The binder covered a largely helical surface of its target, an HTH gntR-type domain-containing protein, where nonpolar patches lay among many charged side chains. No binding was measured: every structure and outcome here came from prediction.

Target: MTGLLAAVETSHPTRSSHAHVVGTLGRQIVDGTFPPGSILPGDKDLGETFGVSRTVLREAMKTLAAKRLIEAKTRVGTRVLERERWNLLDQDVLRWRVEAGLDGRFIEDLATMRLAFEPEAAALACRRAAAADIARLEAIVAELGNPAHDRTSIARVDLKFHLAVADISQNPFMRATSGLIETALAIVLRLSSPAEDAEMIRECADNHRLIVEAIASGDEERARATMRAVIELGATRTQAALGDGAPEG

Starting binder, a 69-residue minibinder: ISYLDFFELRYGSEAVKDYKKFIKKHPLRTFEDMLKASEEFRSEHPHLDEDFVFELFDQEYDKEQKERQ

Modelled complex:
């Protein structure tokens, strides 16, 4: 009896085992442990490494393929795709990419994407915000100006503001891209927070207040311009904090 | 930038503090240890997303395995 129960007790739950294989291989692909163009270990070897059934492994591999990290190649095996193929809008891939390392180009590209849609979300908010929405944004700005913020608390309130503007725009595509906003603010939290300087905290709140004022007045071009200015300032500060990261480092 | 930075952004400094205290008390020697720790931490913090907590603990487990090698 003991041996049968022990065998059952050593089995990994299927859902947890799937998530573990996906996460471990996904991180290893994105961080370059398995570089683009390389062939992954065979299914038998991977199954033994992770202690998972062939079924669990195949489902994990389907998940990684759906993220566009891998593809099966007849008579070759499973190949890691080139970085240009990876689905950076998949939230797991995006986070793994940031964890693998930042450079000035990544920060610039992320900001360029934010500039393509967040100013437009602010402009849409001009037309679609109810009075309660304006009050909500005003409350967030008031919270943003708290001189007692640390780097974590100010970044969380800043994120809350940008997500609220996207939500108030009532454009579901703005919500669908919230992962890009979250990623940008995680980088700011780590690298370029204004929290150490009460004057910088006040400036941050004042710059966001200009966005709320534009939205409340229905001035779409001013809403675009003030939102753009906030995003550009954040990107510039993050670039400076990265210190060009010794490009060949 | 680590997964913990995303966790901190989403859930705040107190959640990070709780996580760090918890992990010190719960060595993740085996995959089963990780699963049990993840479940216990979630039960103590029911507002945290299950998948987010799993990934956080899974990454810590992988780190501890590398340190043992």
């Amino acid at each position: 009896m003991t041996g049968l129960l022990a065998a059952v007790e050593t089995s990994h739950p299927t859902r947890s085992s799937h998530a573990h294989v996906v996460g471990t291989l996904g991180r290893q692909i994105v961080d370059g442990t398995f570089p683009p163009g390389s062939i992954l270990p065979g299914d038998k070897d991977l199954g033994e490494t992770f202690g998972v059934s062939r079924t669990v492994l195949r489902e994990a591999m389907k998940t990684l393929a759906a993220k566009r990290l891998i593809e099966a190649k007849t008579r070759v095996g499973t190949r890691v795709l080139e970085r240009e193929r990876w689905n950076l809008l998949d939230q797991d891939v995006l986070r793994w990419r940031v964890e693998a390392g930042l450079d000035g180009r990544f920060i610039e590209d992320l900001a360029t994407m934010r500039l393509a849609f967040e100013p437009e979300a602010a402009a849409l908010a001009c037309r679609r915000a109810a009075a309660a929405d304006i009050a909500r944004l005003e409350a967030i700005v008031a919270e943003l100006g708290n001189p007692a913020h640390d780097r974590t608390s100010i970044a969380r309130v800043d994120l809350k503001f940008h997500l609220a503007v996207a939500d108030i725009s009532q454009n579901p595509f703005m919500r669908a891209t919230s992962g890009l906003i979250e990623t940008a603010l995680a980088i700011v939290l780590r690298l370029s927070s204004p929290a150490e300087d009460a004057e910088m905290i006040r400036e941050c709140a004042d710059n966001h207040r200009l966005i709320v004022e534009a939205i409340a007045s229905g001035d779409e071009e001013r809403a675009r311009a003030t939102m753009r200015a906030v995003i550009e300032l954040g990107a510039t500060r993050t670039q400076a904090a990265l210190g060009d990261g010794a490009p060949e480092g | 930038i680590s997964y913990l930075d995303f966790f901190e952004l989403r859930y705040g400094s107190e959640a990070v503090k709780d996580y760090k205290k918890f992990i010190k008390k719960h060595p993740l020697r085996t995959f089963e240890d990780m699963l049990k720790a993840s479940e216990e931490f979630r039960s103590e913090h029911p507002h945290l997303d299950e998948d987010f907590v799993f990934e956080l603990f899974d990454q810590e487990y992988d780190k501890e395995q590398k340190e043992r090698q």

The binder's first helix lay against the target around Arg95, Arg156 and Ala186, while its third and fourth helices faced the stretch from Ser16 to Arg27. Each variant was built from, and compared with, the incumbent, the best design up to that point.

## Variant 1: L9S

L9S scored far below the starting design. The binder's Leu9, in the first helix, had nestled among target residues Ala155, Arg156, Leu159, Glu182, Leu185, Ala186 and Leu189. With serine, the binder could not be placed reliably, probably because a small polar group left this largely hydrophobic pocket unfilled.

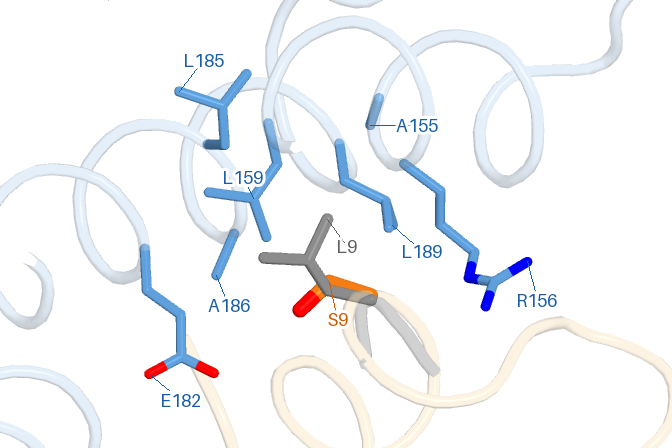
L9S laid onto the earlier pose near Leu159, Leu185 and Leu189, with the old side chain gray, the new one orange and target residues blue. Dashes in these pictures mark polar contacts in a single prediction; the discussion ignores those that don't recur across predictions.

## Variant 2: Y3F and D58Y

Y3F with D58Y came out far behind in the prediction, with no dependable binding arrangement. The binder's Tyr3 had hydrogen-bonded to target Arg95. Its Asp58, in the fourth helix, had hydrogen-bonded to target His20 and formed a salt bridge with Arg27. This variant alone could not apportion the loss.

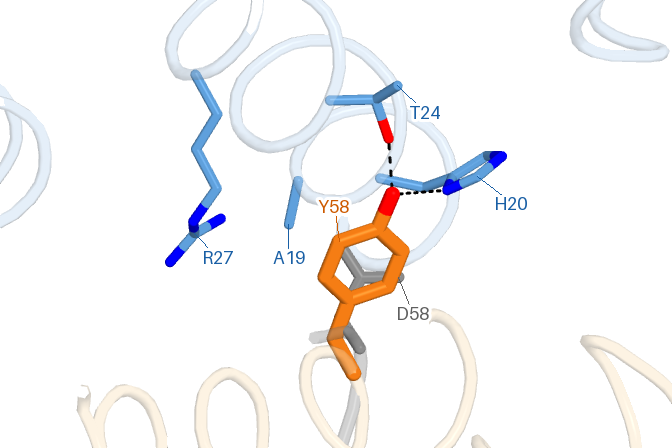
D58Y with target Ala19, His20, Thr24 and Arg27.

## Variant 3: I1M and F54Y

I1M with F54Y was a poorer predicted binder. At the binder's N-terminus, methionine kept isoleucine's contacts with target Val98, Leu102, Ile187 and Arg190 and added Ala186. In the fourth helix, Tyr54 added a hydrogen bond to the backbone of target Ser16. These gains did not explain the decline.

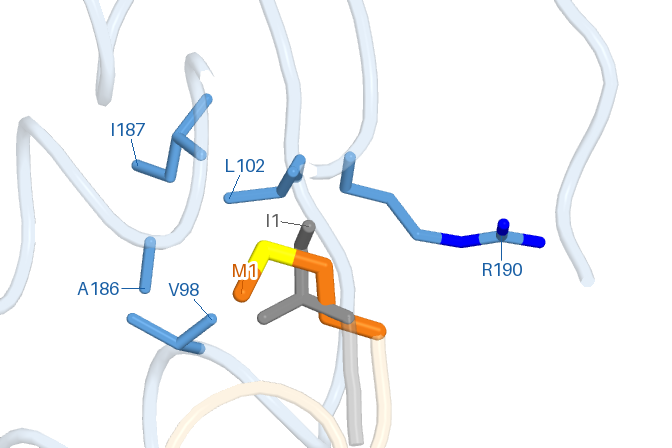
I1M with target Val98, Leu102, Ala186, Ile187 and Arg190.

## Variant 4: E8L and D58Y

E8L with D58Y scored far below the incumbent, and its placement was uncertain. Leucine could not make the hydrogen bond that the binder's Glu8 had offered target Thr152. D58Y had now appeared in two steep declines, suggesting that a bulky neutral ring was ill-suited beside target His20 and Arg27.

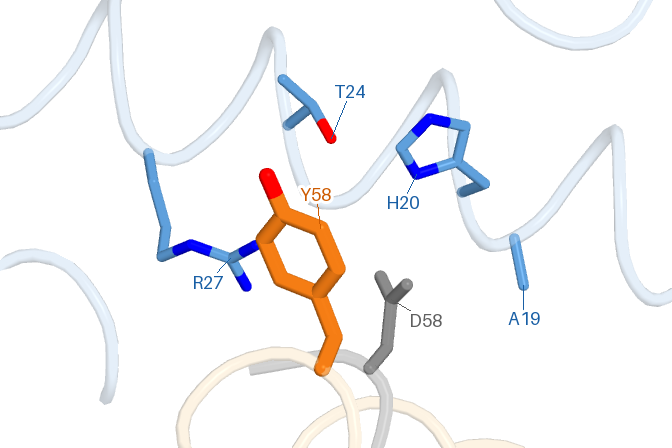
D58Y beside target His20, Thr24 and Arg27.

## Variant 5: Y11D and F54L

Y11D with F54L fell behind in the prediction. Binder position 11 only grazed target Arg156 either way. Leu54 still met target Ser16 and Ala19 but lost the phenylalanine's contact with His20, and the binder's Arg10 lost its salt bridge to target Glu182. Either loss may have mattered.

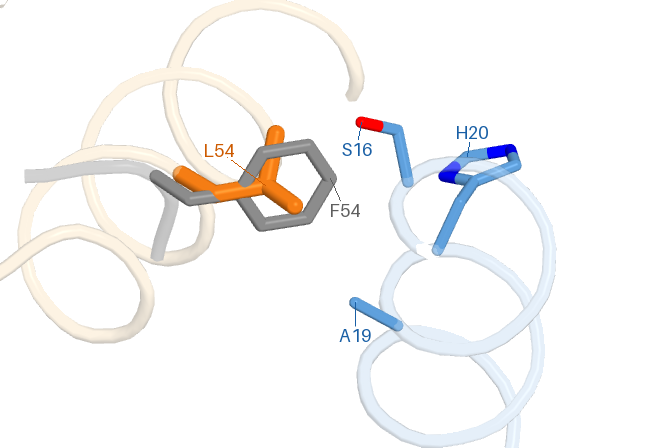
F54L with target Ser16, Ala19 and His20.

## Variant 6: Y3F

Y3F alone came out ahead in the prediction and became the incumbent. The binder's ring still rested against target Arg95, although the hydrogen bond and the contact with Glu99 were gone. The hydroxyl was apparently dispensable, though the contacts did not explain the gain. The result also pointed to D58Y as the likely liability in variant 2.

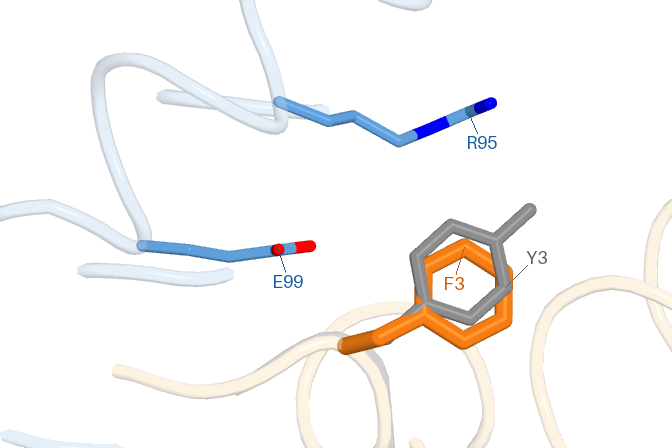
Y3F with target Arg95 and Glu99.

## Variant 7: F6M

F6M scored below the new incumbent. The binder's Phe6 had spanned target Arg95, Val98, Thr183 and Ala186, whereas methionine met only Arg95 and Glu99. Binder Glu8 and Leu9 also lost touch with target Leu189. A rigid ring probably seated the first helix better than a flexible chain.

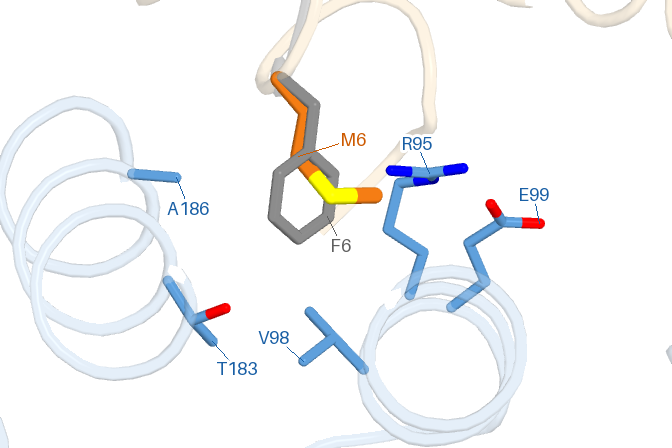
F6M with target Arg95, Val98, Glu99, Thr183 and Ala186.

## Variant 8: F31Q and Q59R

F31Q with Q59R gave a poorer predicted binder. In the binder's third helix, Phe31 had leaned on target Ser16 and His20, while glutamine made only glancing contact. Arg59, in the fourth, turned a hydrogen bond with target Glu99 into a salt bridge but brought positive charge close to Arg27. Lost packing or repulsion could have outweighed the new pairing.

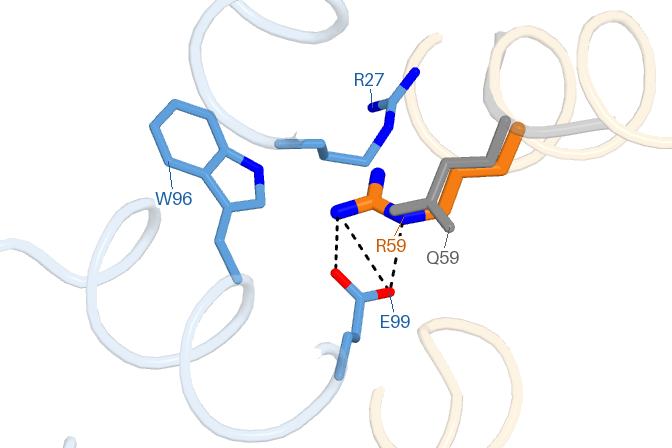
Q59R with target Arg27, Trp96 and Glu99.

## Variant 9: I1V and D62S

I1V with D62S scored above the incumbent and replaced it. The binder's Val1 retained target Val98, Ile187 and Arg190 but no longer reached Leu102. Ser62, in the fourth helix, gave up aspartate's hydrogen bond to target Thr24 and salt bridge to Arg27. Those contacts seemed expendable, but their loss did not account for the improvement.

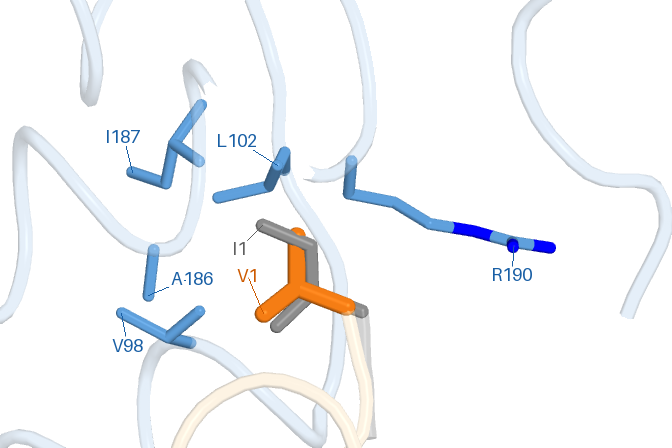
I1V with target Val98, Leu102, Ile187 and Arg190.

## Variant 10: F54Y and D58I

F54Y with D58I was a far poorer predicted binder. The binder's Tyr54 touched only target Ser16, losing Ala19 and His20. Ile58 lay against those two but lacked aspartate's hydrogen bond to His20 and salt bridge to Arg27. Like D58Y, this hinted at a need for a small polar group, although F54Y may have contributed.

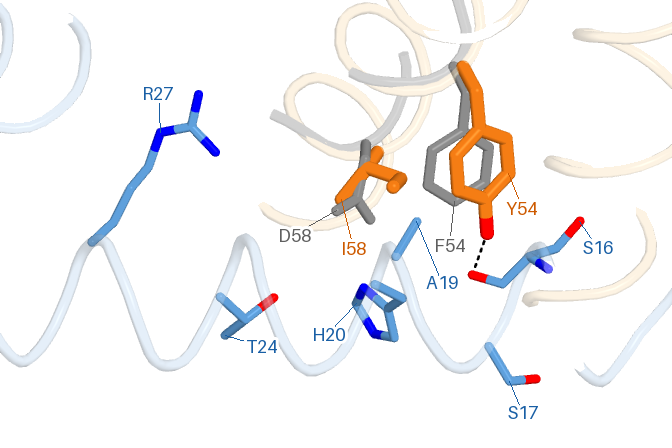
D58I and F54Y with target Ser16, Ala19, His20 and Arg27.

## Variant 11: E32D

E32D scored about level with the incumbent and was not kept. Glu32, in the binder's third helix, had no lasting target contact, and aspartate merely brushed target His12. Shortening a peripheral acid apparently mattered little.

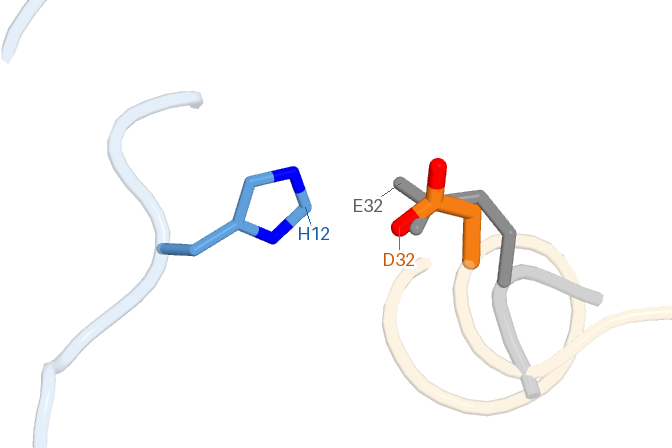
E32D with target His12.

## Variant 12: E39D and Q69R

E39D with Q69R left the prediction essentially unchanged, and the incumbent stayed. Neither binder position, one in the third helix and one at the C-terminus, engaged the target consistently before or after substitution.

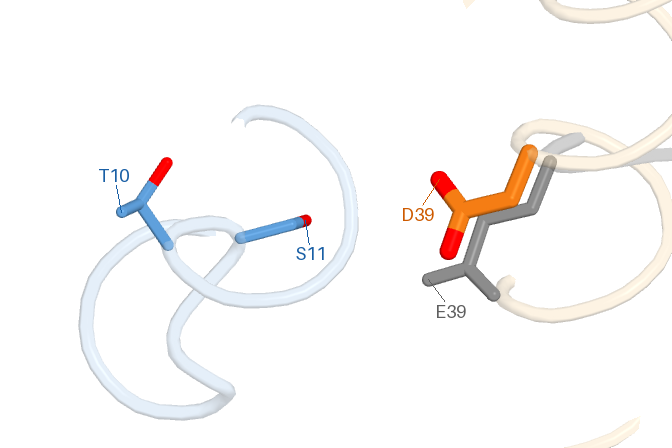
E39D with target Thr10 and Ser11.

## Variant 13: L35V and Q59L

L35V with Q59L was a better predicted binder and took over as incumbent. Binder position 35 skimmed target Ser16 with either side chain. Leu59 dropped the hydrogen bond to target Glu99 but stayed against Arg27, whose aliphatic stem can suit a nonpolar neighbour. Binder Glu55 gained packing against Arg27 and a hydrogen bond to Trp96, though it neared the like-charged Asp92, and binder Asp58 lost its Arg27 salt bridge. This rearrangement may have helped, but neither substitution was tested alone.

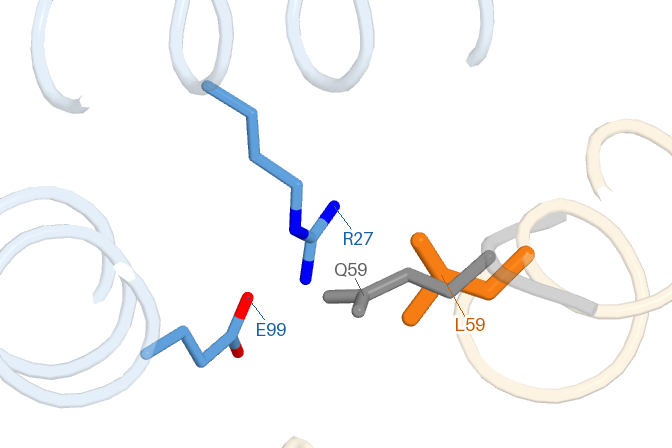
Q59L with target Arg27 and Glu99.

## Variant 14: F6N

With F6N, the design came out far behind in the prediction. The binder's Asn6 kept only target Arg95, abandoning Val98, Thr183 and Ala186. Methionine had lost the same partners, and the smaller, polar asparagine was presumably a still poorer substitute for the ring.

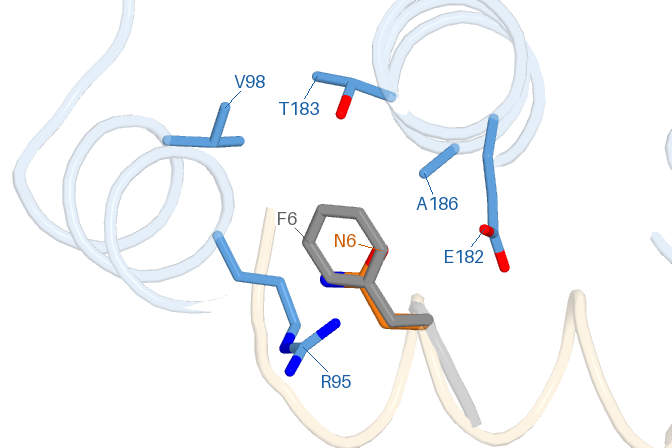
F6N with target Arg95, Val98, Thr183 and Ala186.

## Variant 15: F3L and F31S

F3L with F31S scored far below the incumbent. The binder's Leu3 still touched target Arg95, but Ser31 lost hold of Ser16 and His20. Binder Glu55 traded its hydrogen bond to target Trp96 for a salt bridge with Arg95. Removing either aromatic ring could have been costly, although the direct loss was clearer at position 31.

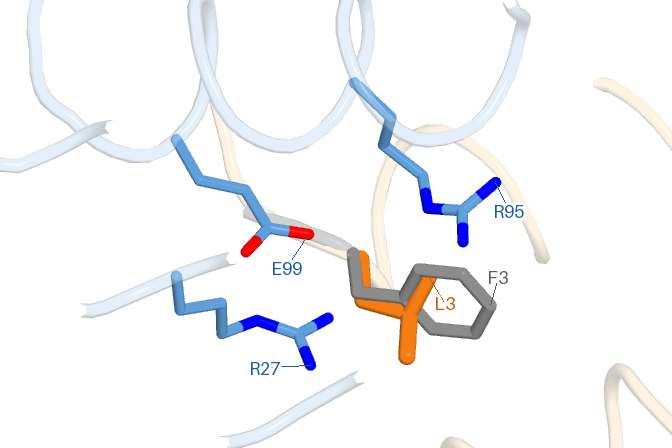
F3L with target Arg27, Arg95 and Glu99.

## Variant 16: L9G and E39R

L9G with E39R made a far poorer predicted binder that could not be positioned with confidence. Binder Glu39 had no stable target partner, whereas glycine removed the Leu9 side chain from its pocket and may have loosened the helix. Given the L9S result, L9G was the likelier cause.

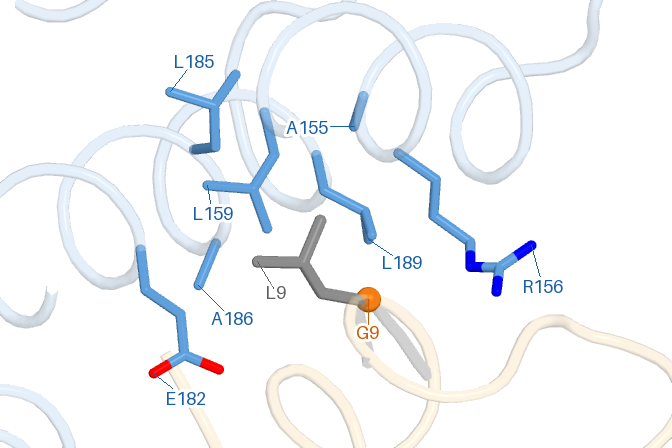
L9G laid onto the earlier pose near target Leu159, Leu185 and Leu189.

## The resulting design

The best design overall was variant 13, carrying I1V, Y3F, L35V, Q59L and D62S. It scored far above the start, with a confidently predicted interface.

Final binder: VSFLDFFELRYGSEAVKDYKKFIKKHPLRTFEDMVKASEEFRSEHPHLDEDFVFELFDLEYSKEQKERQ

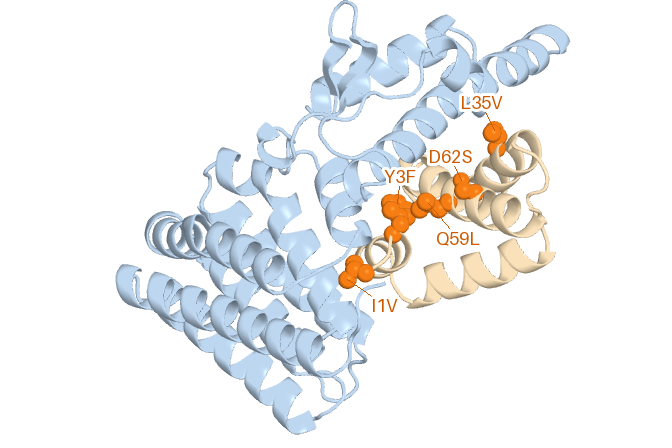
The whole final complex, with the target pale blue, the binder pale orange and side chains that differ from the start as orange spheres.

## What the target wanted

The predictions favored hydrophobic anchors on the binder's first helix: Leu9 in the pocket lined by target Leu159, Leu185 and Leu189, Phe6 across Val98, Thr183 and Ala186, and phenylalanine over tyrosine at position 3, against Arg95. Around target Ser16 and His20, they favored keeping binder Phe31, Phe54 and the hydrogen-bonding Asp58, though that evidence came from paired substitutions. Valine at binder position 1 and leucine at 59 were well accommodated, and position 62 needed no charge.

The changes to avoid were shrinking Leu9, removing the Phe6 ring, and probably placing polar residues at 31 or large nonpolar ones at 58. Adding hydrogen bonds or salt bridges did not in itself improve predicted binding.